Scientist: The target is an AMP-binding protein from Pseudomonas aeruginosa, possibly just one domain of it: AAGVHGEIELSYRELNRRANVLAHRLRAEGVGPDVPVGIAMQRSPELVVALLAALKAGGAYVPMDPSYPAERLAFLAEDSGIGLLLTQTFLQDELPFNAQLTNLCLDDPSLF

The starting nanobody, numbered sequentially, is: EVQLVESGGGLVQAGGSLRLSCVASGIITDDNFLAWYRQPPGNERDWVATIYQKLEFYADSVKGRFTVSRDNAKNTLYLQMNSLEPEDTATYYCWDARNRIWGQGTLVTVSS

The predicted pose of the binder on its target:
Amino acid sequence: AAGVHGEIELSYRELNRRANVLAHRLRAEGVGPDVPVGIAMQRSPELVVALLAALKAGGAYVPMDPSYPAERLAFLAEDSGIGLLLTQTFLQDELPFNAQLTNLCLDDPSLF
Amino acid sequence: EVQLVESGGGLVQAGGSLRLSCVASGIITDDNFLAWYRQPPGNERDWVATIYQKLEFYADSVKGRFTVSRDNAKNTLYLQMNSLEPEDTATYYCWDARNRIWGQGTLVTVSS
């Protein structure tokens, strides 16, 4: 098995499947070599999925460590010009919000 | 500052094999997301393979033929390419997602 974290275990095949689904979604949203996606997630199997998907879509992403102060995270989002953020449901209230930033929460199974 | 240098490219006949190396000037650990990309002549850069911890991921077009690996003690990422086809002709780049840095590339030409 691959991607074990606590009680959650994702097989290698499932990680790859989820990354493919997410990569197609990223490309549909315009993500590519010149248009990055933001990634604000704690270490988890979901982070592996997010990073792999970003690589499959073209490699362009902005790491936004959730432990940073909200003001710094807001600056990173604004400075990078991202329109899409990959994150986790429990982090949404701690992250910068603006009307133009779309959040995808990778702990939401409906995405896959 | 971290730099990546690819080597091992060259001219090879279809069906042949090559092993690419990417040496990093900085420390590589299991926490680095390391990837190979390739850019066929006149085309965009495409993802080829990724390694993270013990997990290896491959594009469908190379699965079963290419193997990504690393040697952290040597700060080196490898790509073993077997059963090469003319469609594999490209400049191959390594990518370190943590440091967001590309190598300068190494050319692989596969003749029929």

Colleague: The structures and binding outcomes here are all predictions, with no affinity measurements behind them.

Scientist: What happens with F33L, Y52F and R100D in the binder?

Colleague: That variant scores far below the parent, our starting design, and has no reliable placement on the target. In the parent, CDR1's F33 lies against the target's helical V48, L51 and L55, CDR2's Y52 meets V48, and CDR3's R100 touches target P63. The swaps shrink a hydrophobic side chain, remove a hydroxyl and reverse a charge, and their effects can't be separated.

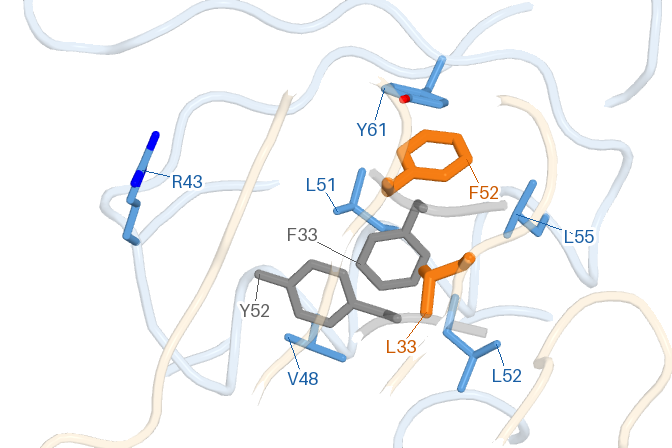
F33L and Y52F near target V48, L51 and L55, with old side chains gray, new ones orange and target residues blue. Only one of the repeated predictions is pictured each time, with dashes for its possible hydrogen bonds; only those that persist from model to model count as bonds in the text.

Scientist: And Y52W with A97Y?

Colleague: The modelled interaction gets much weaker, and the pose becomes uncertain. The parent's A97, in CDR3, sits against target Y61 and hydrogen-bonds through the backbone. Both swaps add bulk at existing contacts, so crowding is plausible.

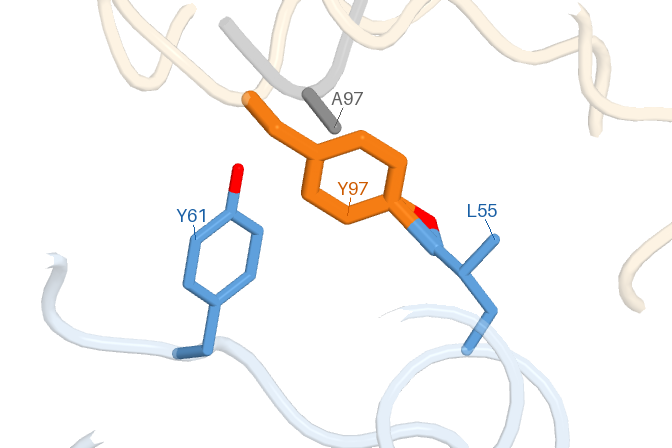
A97Y beside target L55 and Y61.

Scientist: How about L55M and Y58R in CDR2?

Colleague: The predicted effect is negative. Binder residue 55 trades target A2 for V48, while 58 has no lasting contact either way. Binder F57 also reaches V48 but leaves N16, and A97 loses its backbone bond to Y61. The new hydrophobic contacts may not repay those losses.

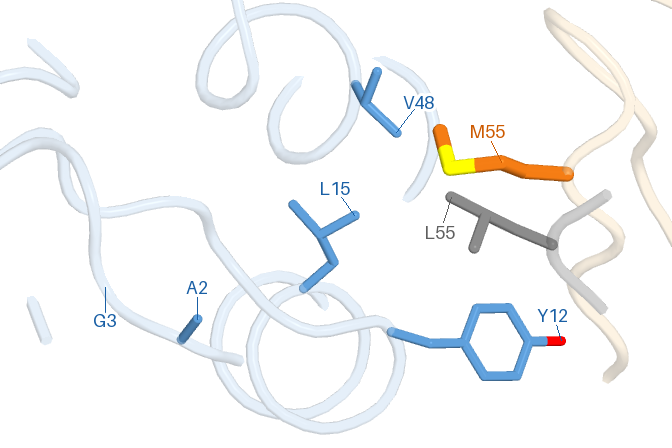
L55M with target A2, Y12, L15 and V48.

Scientist: What do D31E, Y58H and R100K do?

Colleague: They score far below the parent, leaving no dependable pose. D31, in CDR1, forms a salt bridge with target R43 in the parent. Glutamate and lysine preserve the charges but alter reach and shape, which might matter, though the histidine could also contribute.

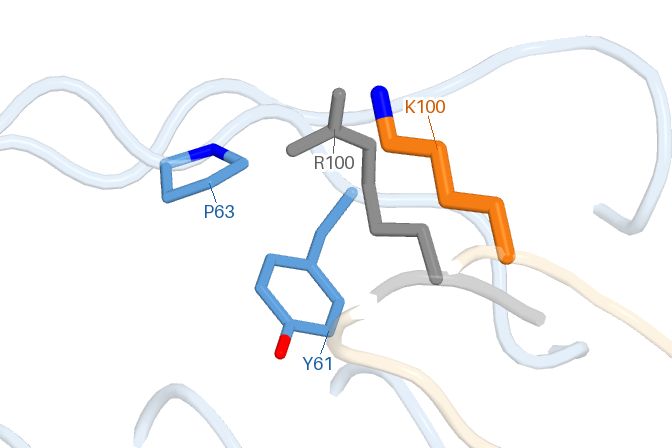
R100K near target Y61 and P63.

Scientist: Suppose we combine F33M and Y52G?

Colleague: The predicted effect is strongly negative. The parent has both rings against target V48, and this variant removes them together. With no trustworthy pose, I can't tell how the flexible methionine would fit.

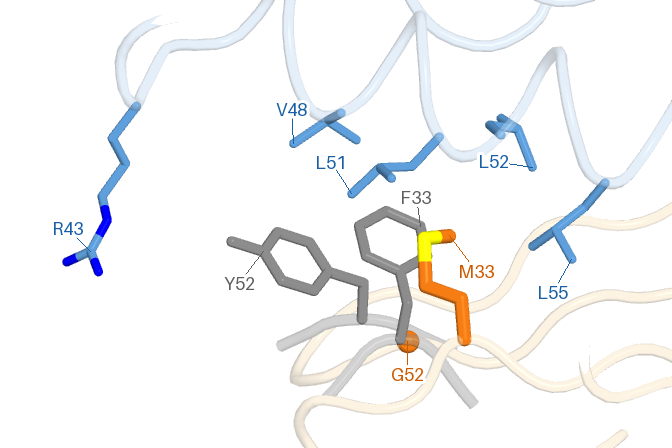
F33M and Y52G near target V48, L51 and L55.

Scientist: What about F33Y, Y52R and E56D?

Colleague: This variant falls far below the parent, and its position is unresolved. A hydroxyl and a positive charge arrive where the parent meets the hydrophobic patch around target V48, and burying them could be costly. CDR2's E56 bonds to target Y12 through the backbone, so the effect of shortening it is unclear.

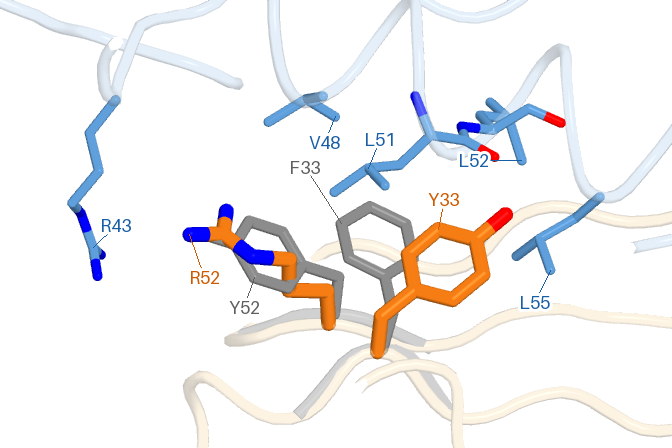
F33Y and Y52R laid onto the parent's pose, near target V48, L51 and L55.

Scientist: And Y52L, F57I and Y58F?

Colleague: The modelled interaction weakens greatly, with no convincing pose. The parent's F57 spans target Y12, L15, N16 and L52. Branched isoleucine may cover that surface less well than a flat ring, although it isn't tested alone.

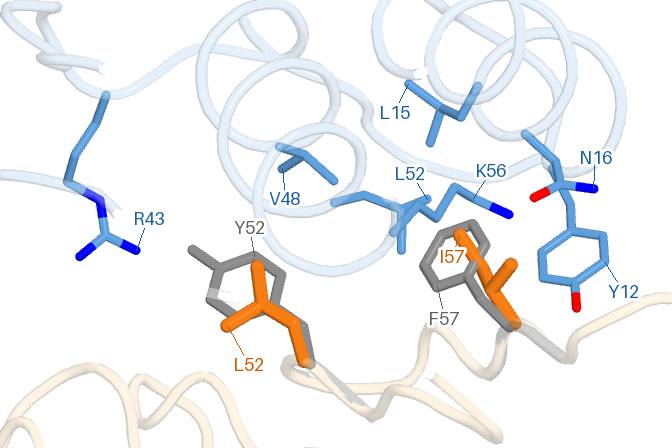
F57I and Y52L laid onto the parent's pose, near target Y12, L15, V48 and L52.

Scientist: How do T50S, E56K and R98H fare?

Colleague: They score far below the parent, and the binder's placement is doubtful. T50, in CDR2, rests on target L52 and L55, and serine lacks its methyl group. The other swaps reverse a charge near target Y12 and replace a CDR3 arginine that grazes Y61. Any could contribute.

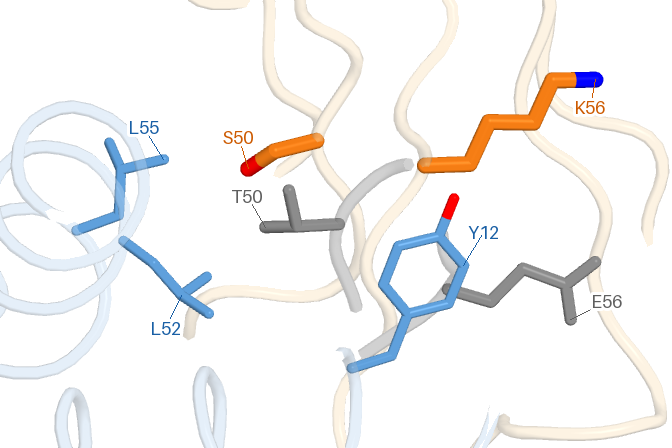
T50S and E56K with target Y12, L52 and L55.

Scientist: What comes of D31T, L55F and E56R?

Colleague: The predicted effect is about neutral, so the parent stays. T31 gives up the salt bridge to target R43, and binder F55 leaves A2 and only brushes Y12. R56 retains the backbone bond to Y12, which needs no particular side chain. The salt bridge looks dispensable, unless the other swaps compensate.

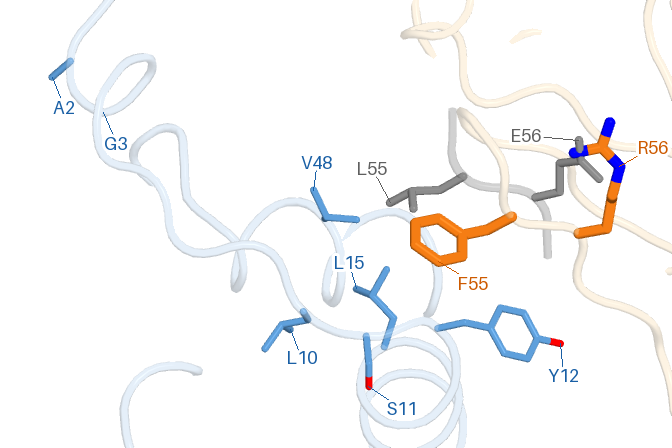
L55F and E56R near target A2, Y12 and L15.

Scientist: And Y58S with R100F?

Colleague: The modelled interaction becomes far weaker, without a credible pose. Phenylalanine might seem suited to target P63, but it removes R100's charge and flexibility. Y58 has no persistent target contact in the parent, so the contacts leave the drop unexplained.

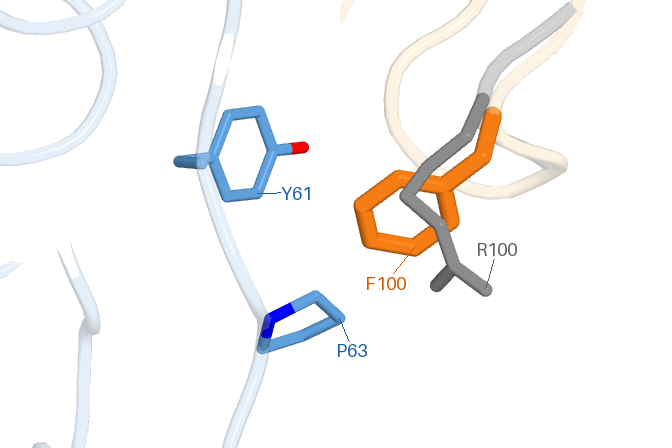
R100F laid onto the parent's pose, beside target Y61 and P63.

Scientist: What about D31W and W95I?

Colleague: That pair scores below the parent. W31 exchanges the R43 salt bridge for contact with target P63, while CDR3's residue 95 loses its light touch on target L55 and G59. The F57 contact with N16, the A97 bond to Y61 and the R100 contact with P63 also go, perhaps outweighing the new ring's contribution.

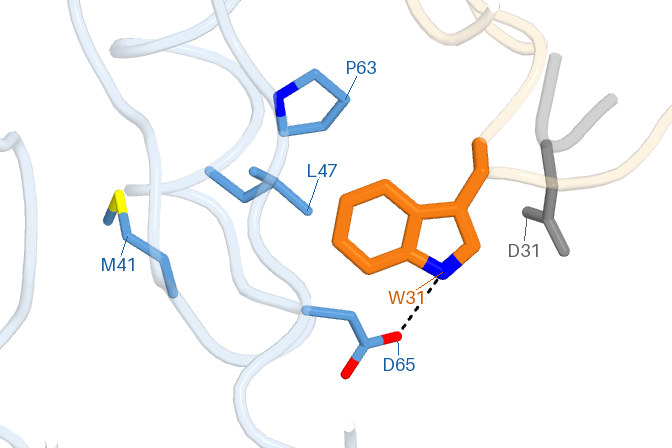
D31W near target M41, L47, P63 and D65, with the old binder laid onto the new pose.

Scientist: How about binder L55R and F57Y?

Colleague: The predicted effect is sharply negative, and no pose is secure. Arginine puts a charge where leucine meets target A2, and tyrosine adds a hydroxyl to the ring lying against target L15 and L52. Either might suit those nonpolar surfaces poorly.

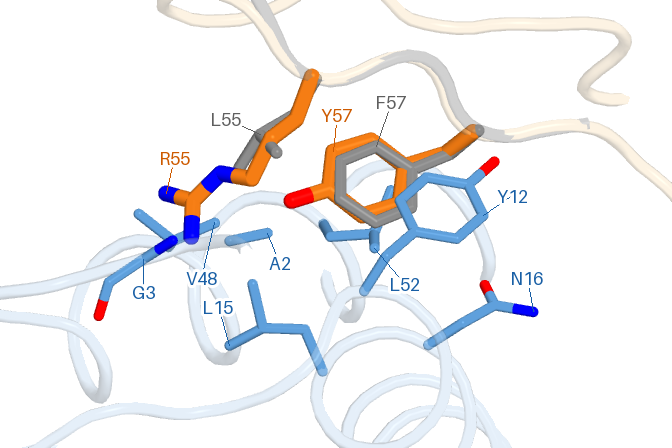
F57Y and L55R laid onto the parent's pose, near target A2, Y12, L15 and L52.

Scientist: What do Y52G, L55Q and W95L give?

Colleague: The modelled interaction gets stronger, and this variant becomes the parent. G52 gives up target V48, Q55 moves from A2 to Y12, and L95 settles against G59. Binder R98 gains a backbone hydrogen bond to Y61, though R100 leaves P63. Removing large rings may let the loops settle differently, but no single swap can take the credit.

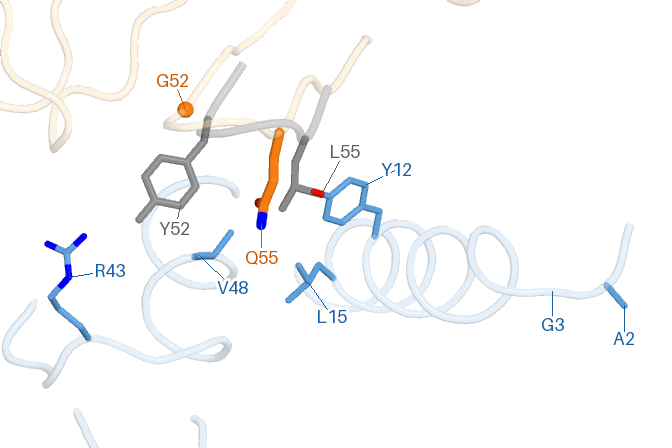
L55Q and Y52G near target A2, Y12, L15 and V48.

Scientist: From that parent, what about D31W and F33M?

Colleague: The variant scores far above it, and both swaps carry forward. W31 replaces the salt bridge with packing against target I39, L47, P63 and D65, plus a backbone bond to Y61. M33 keeps target L51 and L55 and regains V48. Binder D30 takes over the R43 salt bridge, and R98 reaches P63.

The broad indole and pliable methionine seem to suit this largely hydrophobic surface. Each appears in an earlier variant that scores below its parent, methionine even alongside G52, so the benefit probably depends on the surrounding residues.

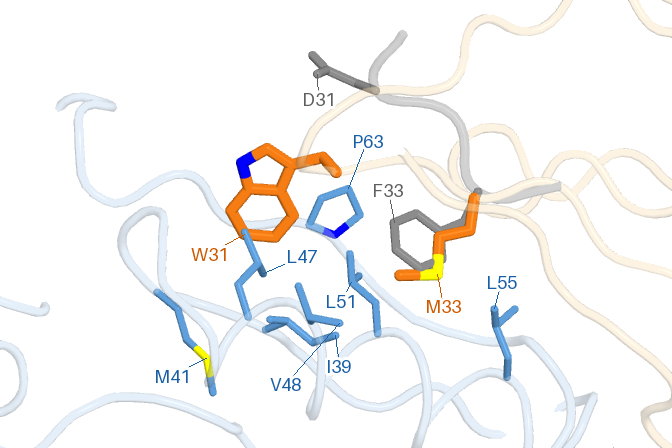
D31W and F33M near target I39, L47, V48, L51 and P63, with the old binder laid onto the new pose.

Scientist: And T50I, Q55W and A97V?

Colleague: The modelled interaction is much weaker, with no reliable pose. In the parent, T50 meets target L55, A97 meets Y61, and Q55 skims Y12 and L15. All the replacements are larger and more hydrophobic, and there may be no room for them.

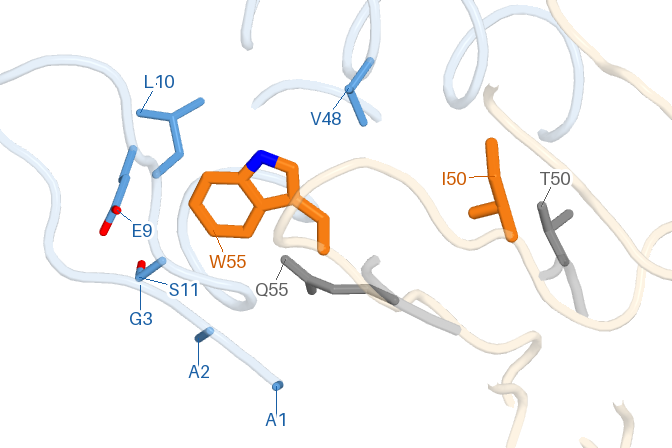
Q55W and T50I near target A2, L10, S11 and V48.

Scientist: What happens with D30E, N32A and F57D?

Colleague: They score far below the parent, and the placement is uncertain. Aspartate substitutes a small charged group for the ring covering target Y12, L15 and L52, making it a natural suspect. However, CDR1 changes too, with a longer acid facing R43 and the loss of an amide that grazes Y61.

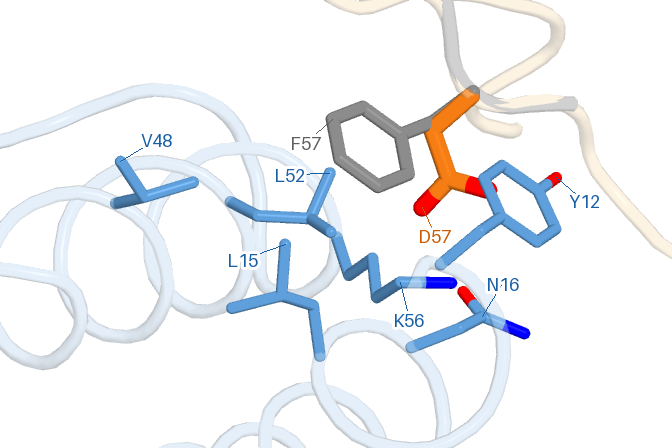
F57D laid onto the parent's pose, near target Y12, L15 and L52.

Scientist: How about D30E, Q55R and L95F?

Colleague: The predicted effect is strongly negative. Yet E30 keeps the R43 salt bridge, R55 lies against target L15, and F95 still brushes G59. Binder A35, R98 and R100 even gain contacts with target L55, Y61 and P36, respectively. These contacts don't account for the decline.

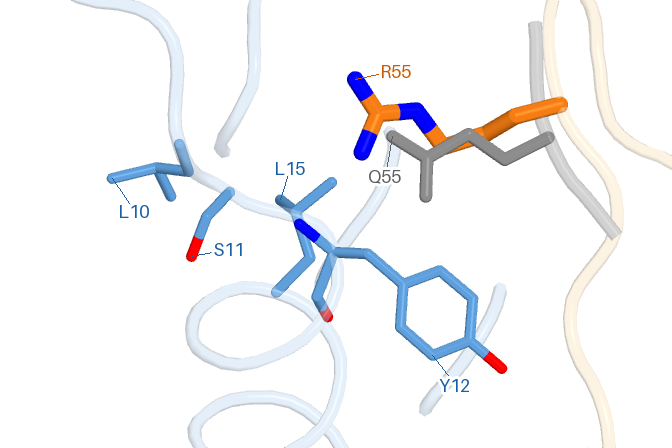
Q55R with target L10, S11, Y12 and L15.

Scientist: And E56Y with R100L?

Colleague: The modelled interaction weakens greatly, and the pose is unresolved. In the parent, E56 only grazes target Y12, and R100 skims P36, G59, A60 and Y61. Such light contacts explain little, though both swaps remove a charge that may be comfortable in water.

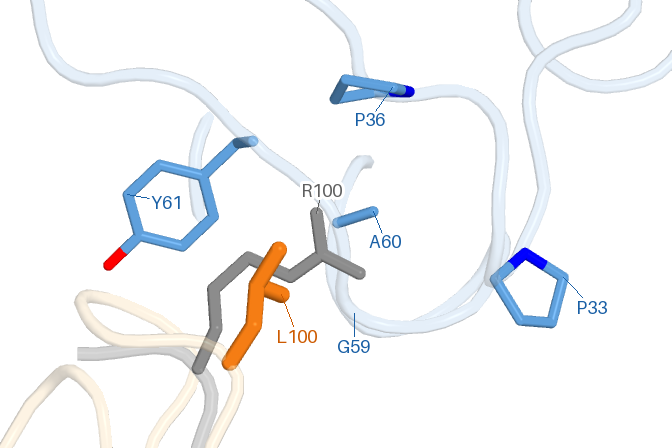
R100L laid onto the parent's pose, near target P36, G59, A60 and Y61.

Scientist: Which design comes out best?

Colleague: The one carrying D31W, F33M, Y52G, L55Q and W95L. It scores far above the start, with a confidently predicted interface: EVQLVESGGGLVQAGGSLRLSCVASGIITDWNMLAWYRQPPGNERDWVATIGQKQEFYADSVKGRFTVSRDNAKNTLYLQMNSLEPEDTATYYCLDARNRIWGQGTLVTVSS

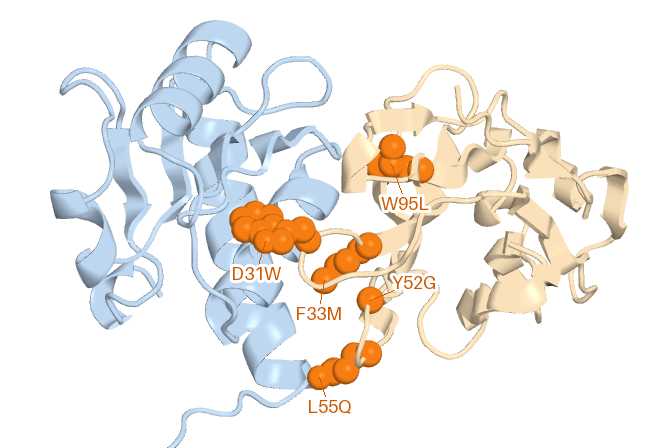
The final complex, with the target pale blue, the binder pale orange and side chains that differ from the start as orange spheres.

Scientist: So what does this target want from a binder?

Colleague: The predictions favor well-fitted hydrophobic coverage. That means a large aromatic at binder 31 against target I39, L47 and P63, and a flexible methionine at 33 against V48, L51 and L55, together with glycine at 52, glutamine at 55 and leucine at 95. Binder F57 covers target Y12, L15 and L52, while framework W47 and small T50 share target L55.

Polar contacts complete the modelled interface. Binder D30 pairs with R43, and W31 and R98 make backbone bonds to Y61, with small A97 alongside. Framework Y37 bonds to the backbone of target L55, while Y58 and K63 meet Y12.

The predictions argue against replacing F57 or R100, enlarging A97, or putting polar groups into the hydrophobic patch. Those warnings all come from combined swaps, so they are tentative, and a swap that scores poorly in one setting may score well in another.